Substitutions in a minibinder against a DUF4174 domain-containing protein

The starting design was a 63-residue minibinder with three helices and a short C-terminal tail. Its target was a DUF4174 domain-containing protein from Notoacmeibacter, or possibly one domain of that protein, and how the binder sat on it could not be predicted reliably. All structures and binding outcomes described here came from a structure prediction model, and none was measured.

Target sequence: MSLPATGAASARCRHMIRTALILAAGFFAFDNLLPQVSPAHGRPLSTLKWEKRPLLIFAPDAGQADRQWSILQQSSDGLKDRDMVVLTITDRVDVRHGPAPTDLSAAGLRAYYDVPQDRYESILIGKDGTRKALWRDPVEAVAIFRIVDAMPMRQREMIDD

Starting design: SAEELAELREEYQDLQEALELPNIPPAERRAIRRAIRHYEEGTSGSLRLAQREFRQIRAFFFQ

Here is the predicted structure of the unmutated complex.
Amino acid sequence: MSLPATGAASARCRHMIRTALILAAGFFAFDNLLPQVSPAHGRPLSTLKWEKRPLLIFAPDAGQADRQWSILQQSSDGLKDRDMVVLTITDRVDVRHGPAPTDLSAAGLRAYYDVPQDRYESILIGKDGTRKALWRDPVEAVAIFRIVDAMPMRQREMIDD
Amino acid sequence: SAEELAELREEYQDLQEALELPNIPPAERRAIRRAIRHYEEGTSGSLRLAQREFRQIRAFFFQ
């Protein structure tokens, strides 16, 4: 499977990728069994594509999920300004910020993003539906905003005010 | 490779959706349509060109 978002690991592979990972592992092997059978390869959260930037907080338990959300909720205006949606995923999906997507399944999201139930992992998804960053520890809003503010679509939005 | 072709098809679908977005600058719209045309020609040379163009479009316009 080619890694669709790895081109930035160029000559020096540093500083811009602190604590964040881009993962595209695992699902290319089955795409060849192709689409004449079903639309089952649709990405989750399709109603958010091109409109919102989801942040998916996968946590083993509610305490860890709540800890990450408590860090971010102090910056709710910044989340809104960047068209973000914040979801915490434990054994269920809770919408912490932004409009509620339809057809949410914790098991489905974990299967698609390959996050087992015992792992803590936050994943930032761009408006284009692809993974932009990943954290395996709680993350401050400013670190997330720095990544979002470097995105070309975000920079155009900021120019248009 | 088959994996590369599947990935290329997903990029093609994303760019077709992107053409429907409001407020795409004309230069970006032209670049997207050019890349789509190369994919649809389907020769190995045209597909390699489309692959490079899709990557550039995502990096510069749609991250």
């Amino acid at each position: 499977m080619s890694l669709p978002a790895t081109g930035a690991a160029s000559a020096r592979c540093r500083h811009m990728i602190r604590t964040a990972l881009i993962l595209a592992a695992g699902f290319f092997a089955f795409d060849n069994l192709l689409p004449q059978v079903s639309p089952a390869h649709g990405r989750p959260l399709s109603t958010l594509k091109w409109e919102k930037r989801p942040l998916l907080i996968f946590a083993p338990d509610a305490g860890q999920a709540d800890r990450q959300w408590s860090i971010l909720q102090q910056s709710s205006d910044g989340l809104k300004d960047r068209d973000m949606v914040v979801l915490t995923i434990t054994d269920r999906v809770d919408v912490r910020h932004g409009p509620a997507p339809t057809d949410l399944s914790a098991a489905g999201l974990r299967a698609y993003y390959d996050v087992p139930q015992d792992r803590y992992e936050s994943i930032l998804i761009g408006k284009d539906g692809t993974r932009k960053a990943l954290w395996r520890d709680p993350v401050e809003a400013v670190a997330i905003f720095r990544i979002v503010d470097a995105m070309p679509m975000r920079q155009r939005e900021m120019i248009d005010d | 490779s088959a994996e590369e072709l599947a990935e290329l098809r997903e990029e093609y679908q994303d760019l077709q959706e992107a053409l429907e977005l409001p407020n795409i600058p004309p230069a970006e719209r032209r670049a997207i349509r050019r890349a789509i045309r190369h994919y649809e020609e389907g020769t190995s040379g045209s597909l390699r060109l489309a692959q490079r163009e899709f990557r550039q479009i995502r990096a510069f316009f749609f991250q």

Each design made one substitution in the running best and was compared with it. At the outset, the running best was the starting design.

The first design, F62D, scored below the starting design. It replaced an aromatic ring in the binder's tail with a small, negatively charged side chain. The model could not settle on a placement for either version, so no particular contact could account for the drop. The binder kept Phe62.

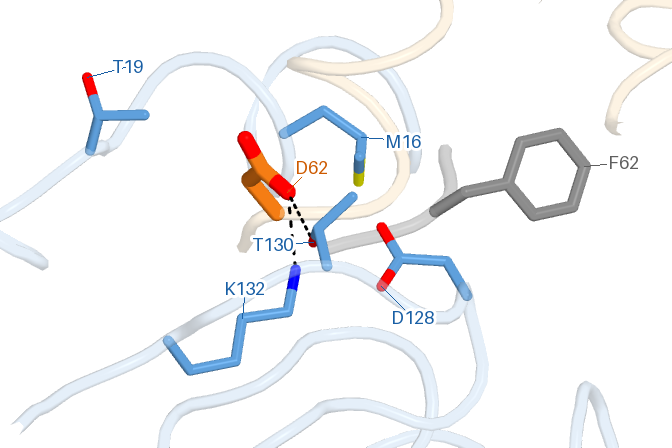
F62D is shown with the old binder laid onto the new pose, the old side chain in gray, the new one in orange, and target residues Met16, Thr19, Asp128, Thr130 and Lys132 in blue. The close-ups each come from a single predicted structure, whose polar contacts are dashed; the text counts only contacts that most of the models share.

With L21W, the binder was less likely to bind, by the model. This substitution put a much bulkier hydrophobic side chain in the loop after the first helix. The binder's position on the target remained uncertain, leaving the cause unclear, and its Leu21 was retained.

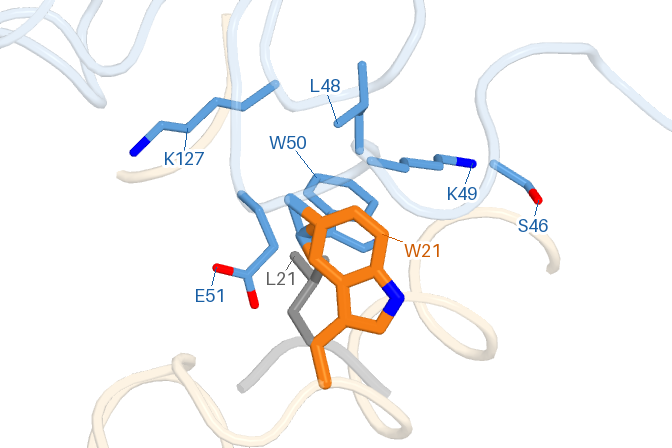
L21W is shown near target residues Lys49, Trp50, Glu51 and Lys127, with the old binder laid onto the new pose.

Q63D scored above the starting design. With aspartate in place of glutamine at its very end, the binder now had a defined position. Its Asp63 lay against target residues Arg53, Gly126, Lys127, Met151 and Met153. It formed a salt bridge with target Arg53 and a hydrogen bond to the backbone of target Lys127, while its own backbone made a hydrogen bond to target Lys132. A carboxylate can both pair with arginine and accept hydrogen bonds, which probably suited this basic site better than the longer, neutral glutamine. This design became the running best.

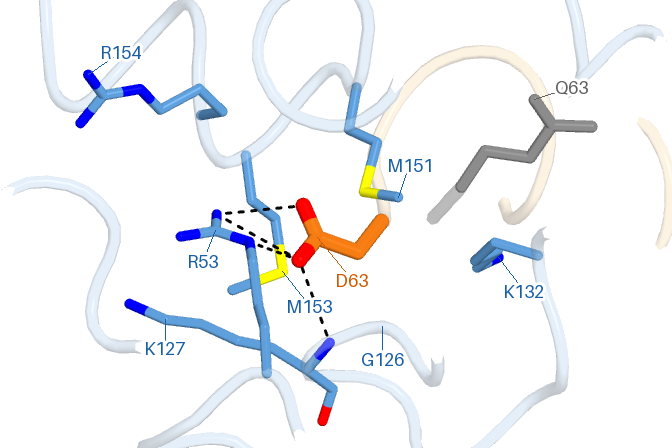
Q63D is shown among target residues Arg53, Gly126, Lys127, Lys132, Met151, Met153 and Arg154.

F60E, in the third helix, made the binder far more likely to bind, by the model. Both the old phenylalanine and the new glutamate only grazed target Pro152. The binder shifted, its Arg58 losing a salt bridge with target Asp128 and its Phe62 losing contact with target Met153, so the contacts did not explain the gain. One possibility is that a ring with little to bury against was better replaced by a soluble, acidic side chain near a basic part of the target. F60E was carried forward with Q63D.

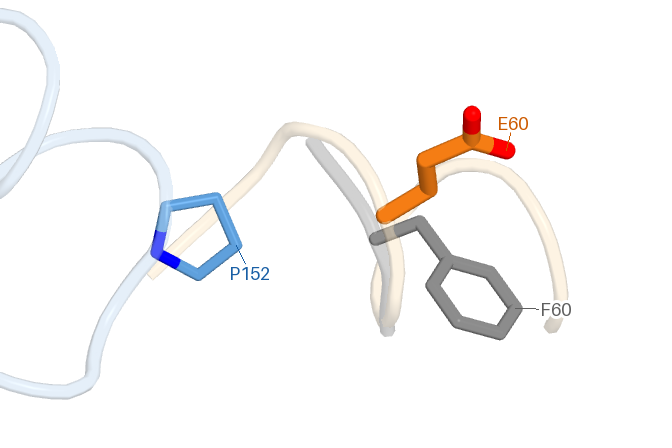
F60E is shown beside target Pro152, with the old binder superimposed on the new pose.

The design carrying E40Y scored far below the running best. Binder Glu40, in the second helix, had brushed target Ala20, whereas the tyrosine found no lasting partner. As the binder shifted, its Arg58 regained the salt bridge with target Asp128 and met target Thr130, and its Phe62 returned to target Met153. Meanwhile, binder Pro25 came away from target Arg156. That separation, or the loss of a negative charge, may have outweighed the added contacts. The substitution was dropped.

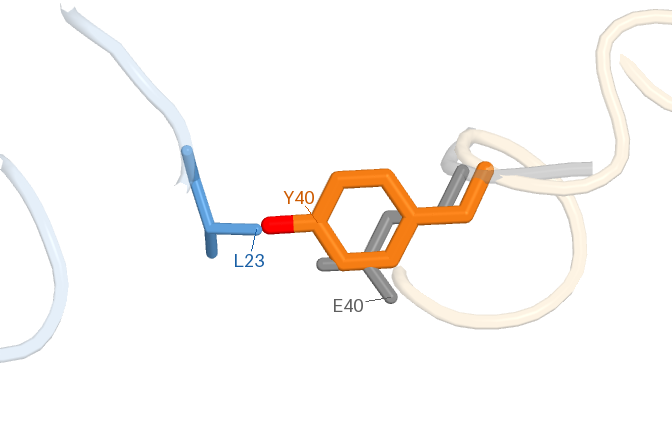
E40Y is shown with target Leu23, the old binder having been laid onto the new pose.

By the model, F62W made the binder more likely to bind. Like the phenylalanine before it, the tryptophan in the tail rested against target Trp50 and Asp128, and a shift in pose brought binder Arg58 against that same aspartate. The larger indole ring probably covered this surface more fully, a reading consistent with the earlier drop when a small, charged aspartate occupied the position. The running best now carried Q63D, F60E and F62W.

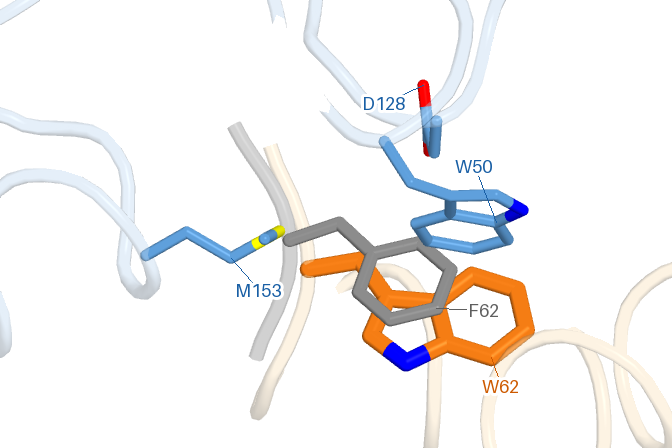
F62W is shown with target residues Trp50, Asp128 and Met153.

L15A scored about level with the running best. Neither leucine nor alanine at this position in the first helix had a consistent contact with the target. Elsewhere, the pose shifted: binder Arg58 formed a salt bridge with target Asp128, and binder Asp63 gained a hydrogen bond to the backbone of target Met153 while losing its close packing against target Arg53. These changes may have been minor or may have offset one another. The binder kept Leu15.

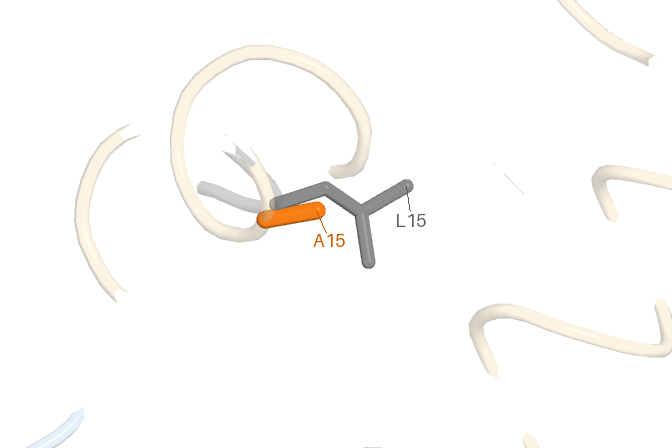
L15A is shown with the old binder laid onto the new pose and no target residue near enough to draw.

After F61Y, the binder was about as likely to bind as before, by the model. This residue, at the end of the third helix, made a hydrogen bond through its backbone to target Arg156 in both versions, although the pose shifted. Tyrosine preserves the aromatic ring and adds only a hydroxyl, which apparently brought neither benefit nor cost. The running best was unchanged.

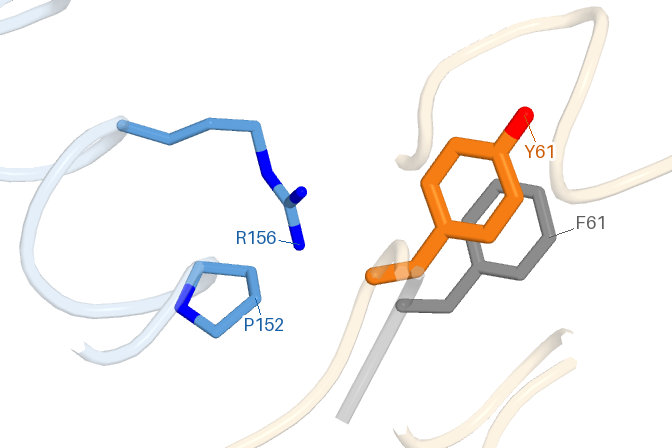
F61Y is shown alongside target Pro152 and Arg156.

R58L left the binder far less likely to bind, by the model. Binder Arg58, in the third helix, had leaned against target Asp128, and with leucine there the model could no longer place the binder reliably. A long, positively charged side chain is a plausible neighbor for an aspartate even without a persistent salt bridge, and leucine offers neither the reach nor the charge. The arginine stayed.

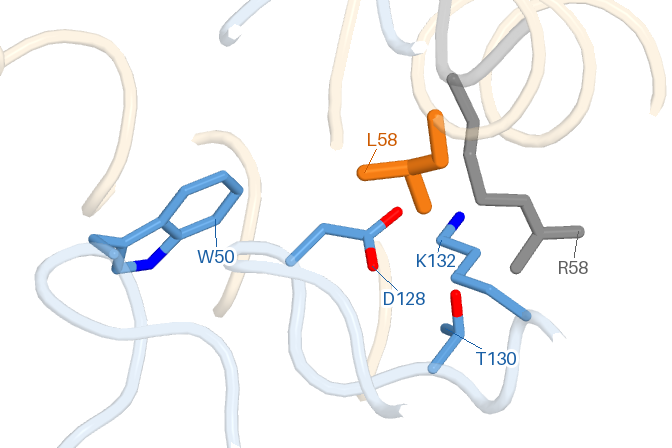
R58L is shown near target Trp50, Asp128, Thr130 and Lys132, with the variant laid onto the earlier design's pose.

The Y12E design scored roughly the same as the running best. The binder shifted, but this position in the first helix made no regular contact with the target as either tyrosine or glutamate. The result suggested that extra negative charge was not useful everywhere on the binder, and that its location mattered. Y12E was not carried forward.

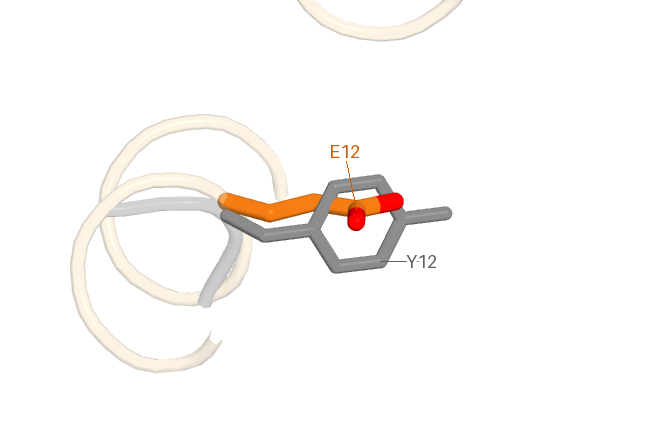
Y12E is shown with the old binder superimposed on the new pose and no target residue within drawing range.

Y39N scored below the running best. Neither the tyrosine nor the asparagine, in the second helix, held a contact with the target, yet the binder adopted a different pose. Direct contacts therefore gave no explanation. The tyrosine may have supported the binder's own fold, since asparagine is both smaller and less favorable in a helix. Binder Tyr39 was retained.

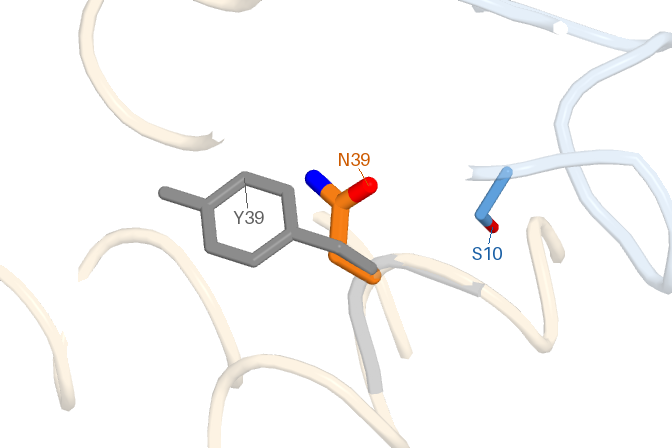
Y39N is shown with target Ser10, the old binder having been laid onto the new pose.

A6M made little difference to how likely the binder was to bind, by the model. The alanine, early in the first helix, had no stable partner on the target, while the longer methionine just reached target Leu34. In the shifted pose, binder Arg9 also formed a salt bridge with target Asp31. These additions lay outside the main site and apparently contributed little, so the running best stood.

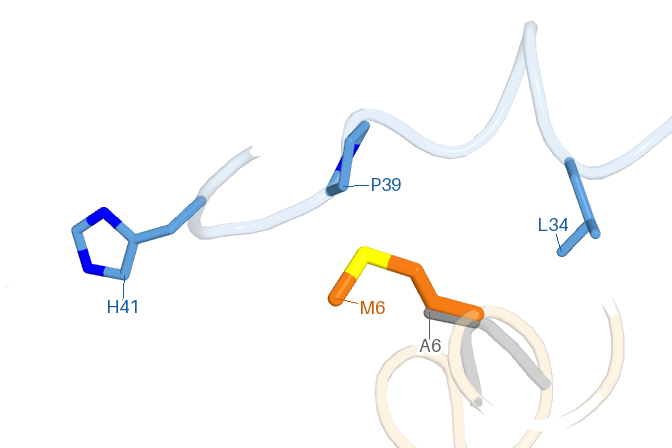
A6M is shown near target Leu34, Pro39 and His41, with the old binder overlaid on the new pose.

With E41R, the design scored on a par with the running best. The substitution reversed a charge in the second helix and the pose shifted, but neither side chain engaged the target consistently. Set beside E40Y, this showed that removing an acidic residue from this helix was not always costly in the predictions. The binder kept Glu41.

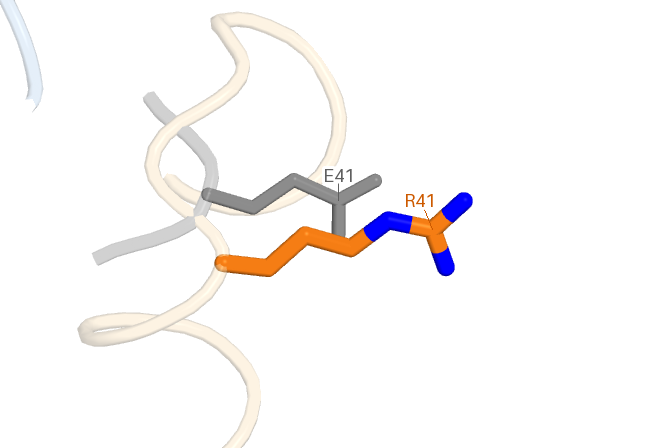
E41R is shown with no target residue close enough to be drawn.

L21Q produced a design far less likely to bind, by the model. Binder Leu21, in the loop after the first helix, had rested on target Trp50. Glutamine did so too, and the shifted pose added a salt bridge between binder Arg58 and target Asp128. The likely difference lay in the quality of the contact, because a polar amide is a poorer partner than leucine for a broad hydrophobic ring. Tryptophan had also fared worse here, though in the starting design, so size and shape probably mattered as well. Leucine was retained.

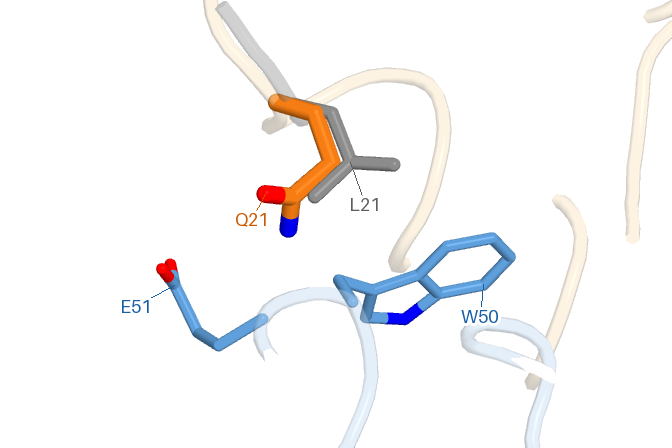
L21Q is shown beside target Trp50 and Glu51, with the old binder laid onto the new pose.

W62Y scored far below the running best. The pose shifted, but the tyrosine in the tail touched the same target residues as the tryptophan had, Trp50 and Asp128. An aromatic ring alone was evidently not enough. Tyrosine has less nonpolar surface than tryptophan and carries a hydroxyl that can be costly to bury, and either feature could have contributed. Binder Trp62 stayed.

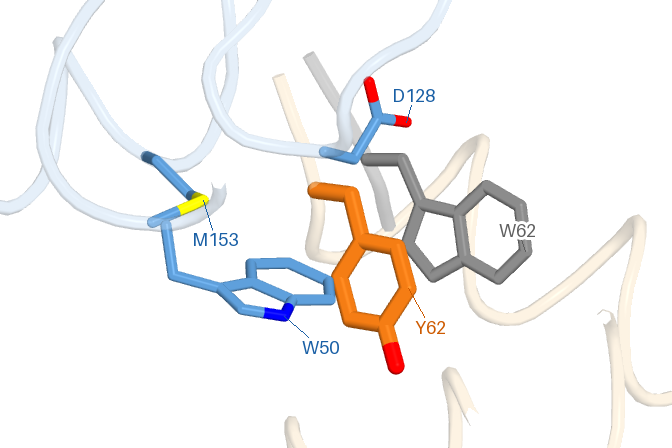
W62Y is shown among target residues Trp50, Asp128 and Met153.

By the model, the L5V design was about as likely to bind as the running best. The leucine, near the start of the first helix, had made no sustained contact, while the valine lay against target Leu23 in a shifted pose. As with A6M, a new contact at this end of the binder seemed to add little, and the substitution was not kept.

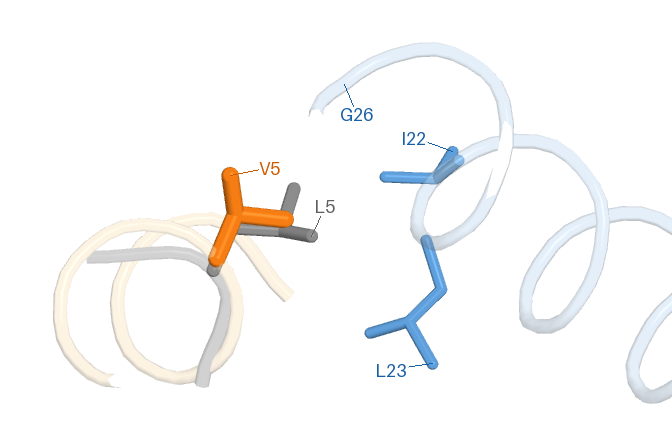
L5V is shown near target Ile22, Leu23 and Gly26, with the old binder superimposed on the new pose.

The design with F61V scored far below the running best. The hydrogen bond from this residue's backbone to target Arg156 survived a shift in pose, so that contact did not explain the fall. Since tyrosine had been tolerated, the aromatic ring may have helped hold the end of the third helix and the tail in place. Valine is smaller, and its branching close to the backbone suits a helix less well. The binder kept Phe61.

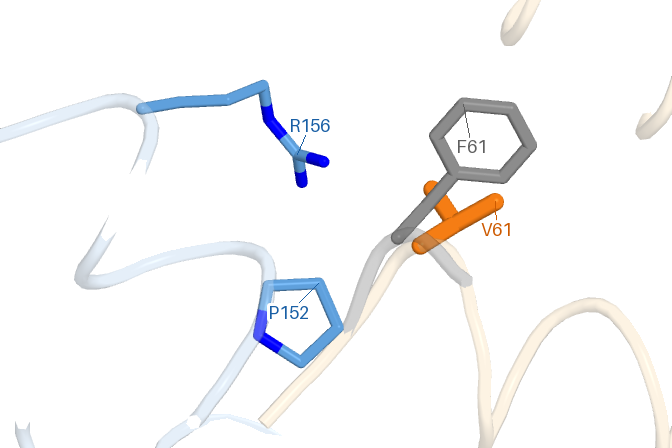
F61V is shown beside target Pro152 and Arg156, with the old binder laid onto the new pose.

The best design overall carried F60E, F62W and Q63D. It scored far above the starting design, and its interface was predicted with confidence.

Final design: SAEELAELREEYQDLQEALELPNIPPAERRAIRRAIRHYEEGTSGSLRLAQREFRQIRAEFWD

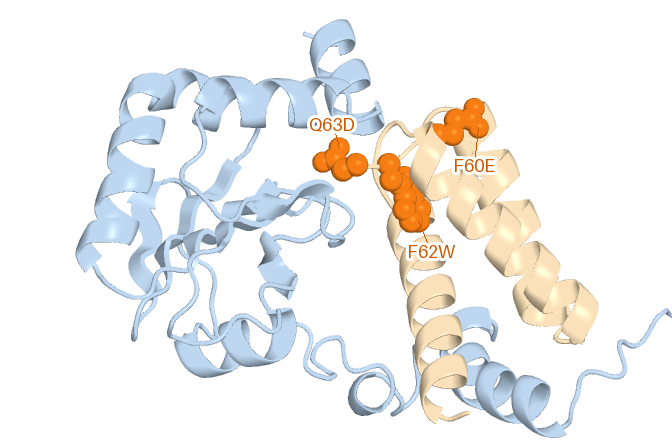
The whole final complex is shown with the target in pale blue, the binder in pale orange, and the side chains changed by F60E, F62W and Q63D as orange spheres.

Against this target, the predictions favored a binder anchored by its C-terminal end. Aspartate at binder position 63 paired with target Arg53 and made hydrogen bonds with target Lys127 and Lys132. Tryptophan was the best residue tried at binder position 62, against target Trp50 and Asp128, and arginine at binder position 58 also met that aspartate. Between them, the model preferred glutamate to phenylalanine at position 60 and an aromatic ring at position 61, whose backbone bonded to target Arg156.

The first helix and the loop after it supplied another part of the interface, with binder Glu17, Ala18 and Leu21 gathered on target Trp50, to which the glutamate also made a hydrogen bond. Acidic binder residues met the surrounding basic ones: Glu10 paired with target Arg43, Asp14 and Glu17 with target Lys49, and Glu28, in the second helix, with target Arg156, which binder Pro25 also touched. Of these binder positions only 21 was varied, so the roles of the others rested on the modelled structure alone.

The predictions disfavored glutamine or tryptophan at binder position 21, leucine at 58, valine at 61, and aspartate or tyrosine at 62. They also disfavored Y39N and E40Y, although those positions had little or no contact with the target, and they gave no reward for extra contacts near the binder's N-terminus. What they favored was well-fitted hydrophobic side chains around target Trp50, an arginine beside target Asp128, and acidic groups placed to meet the target's arginines and lysines.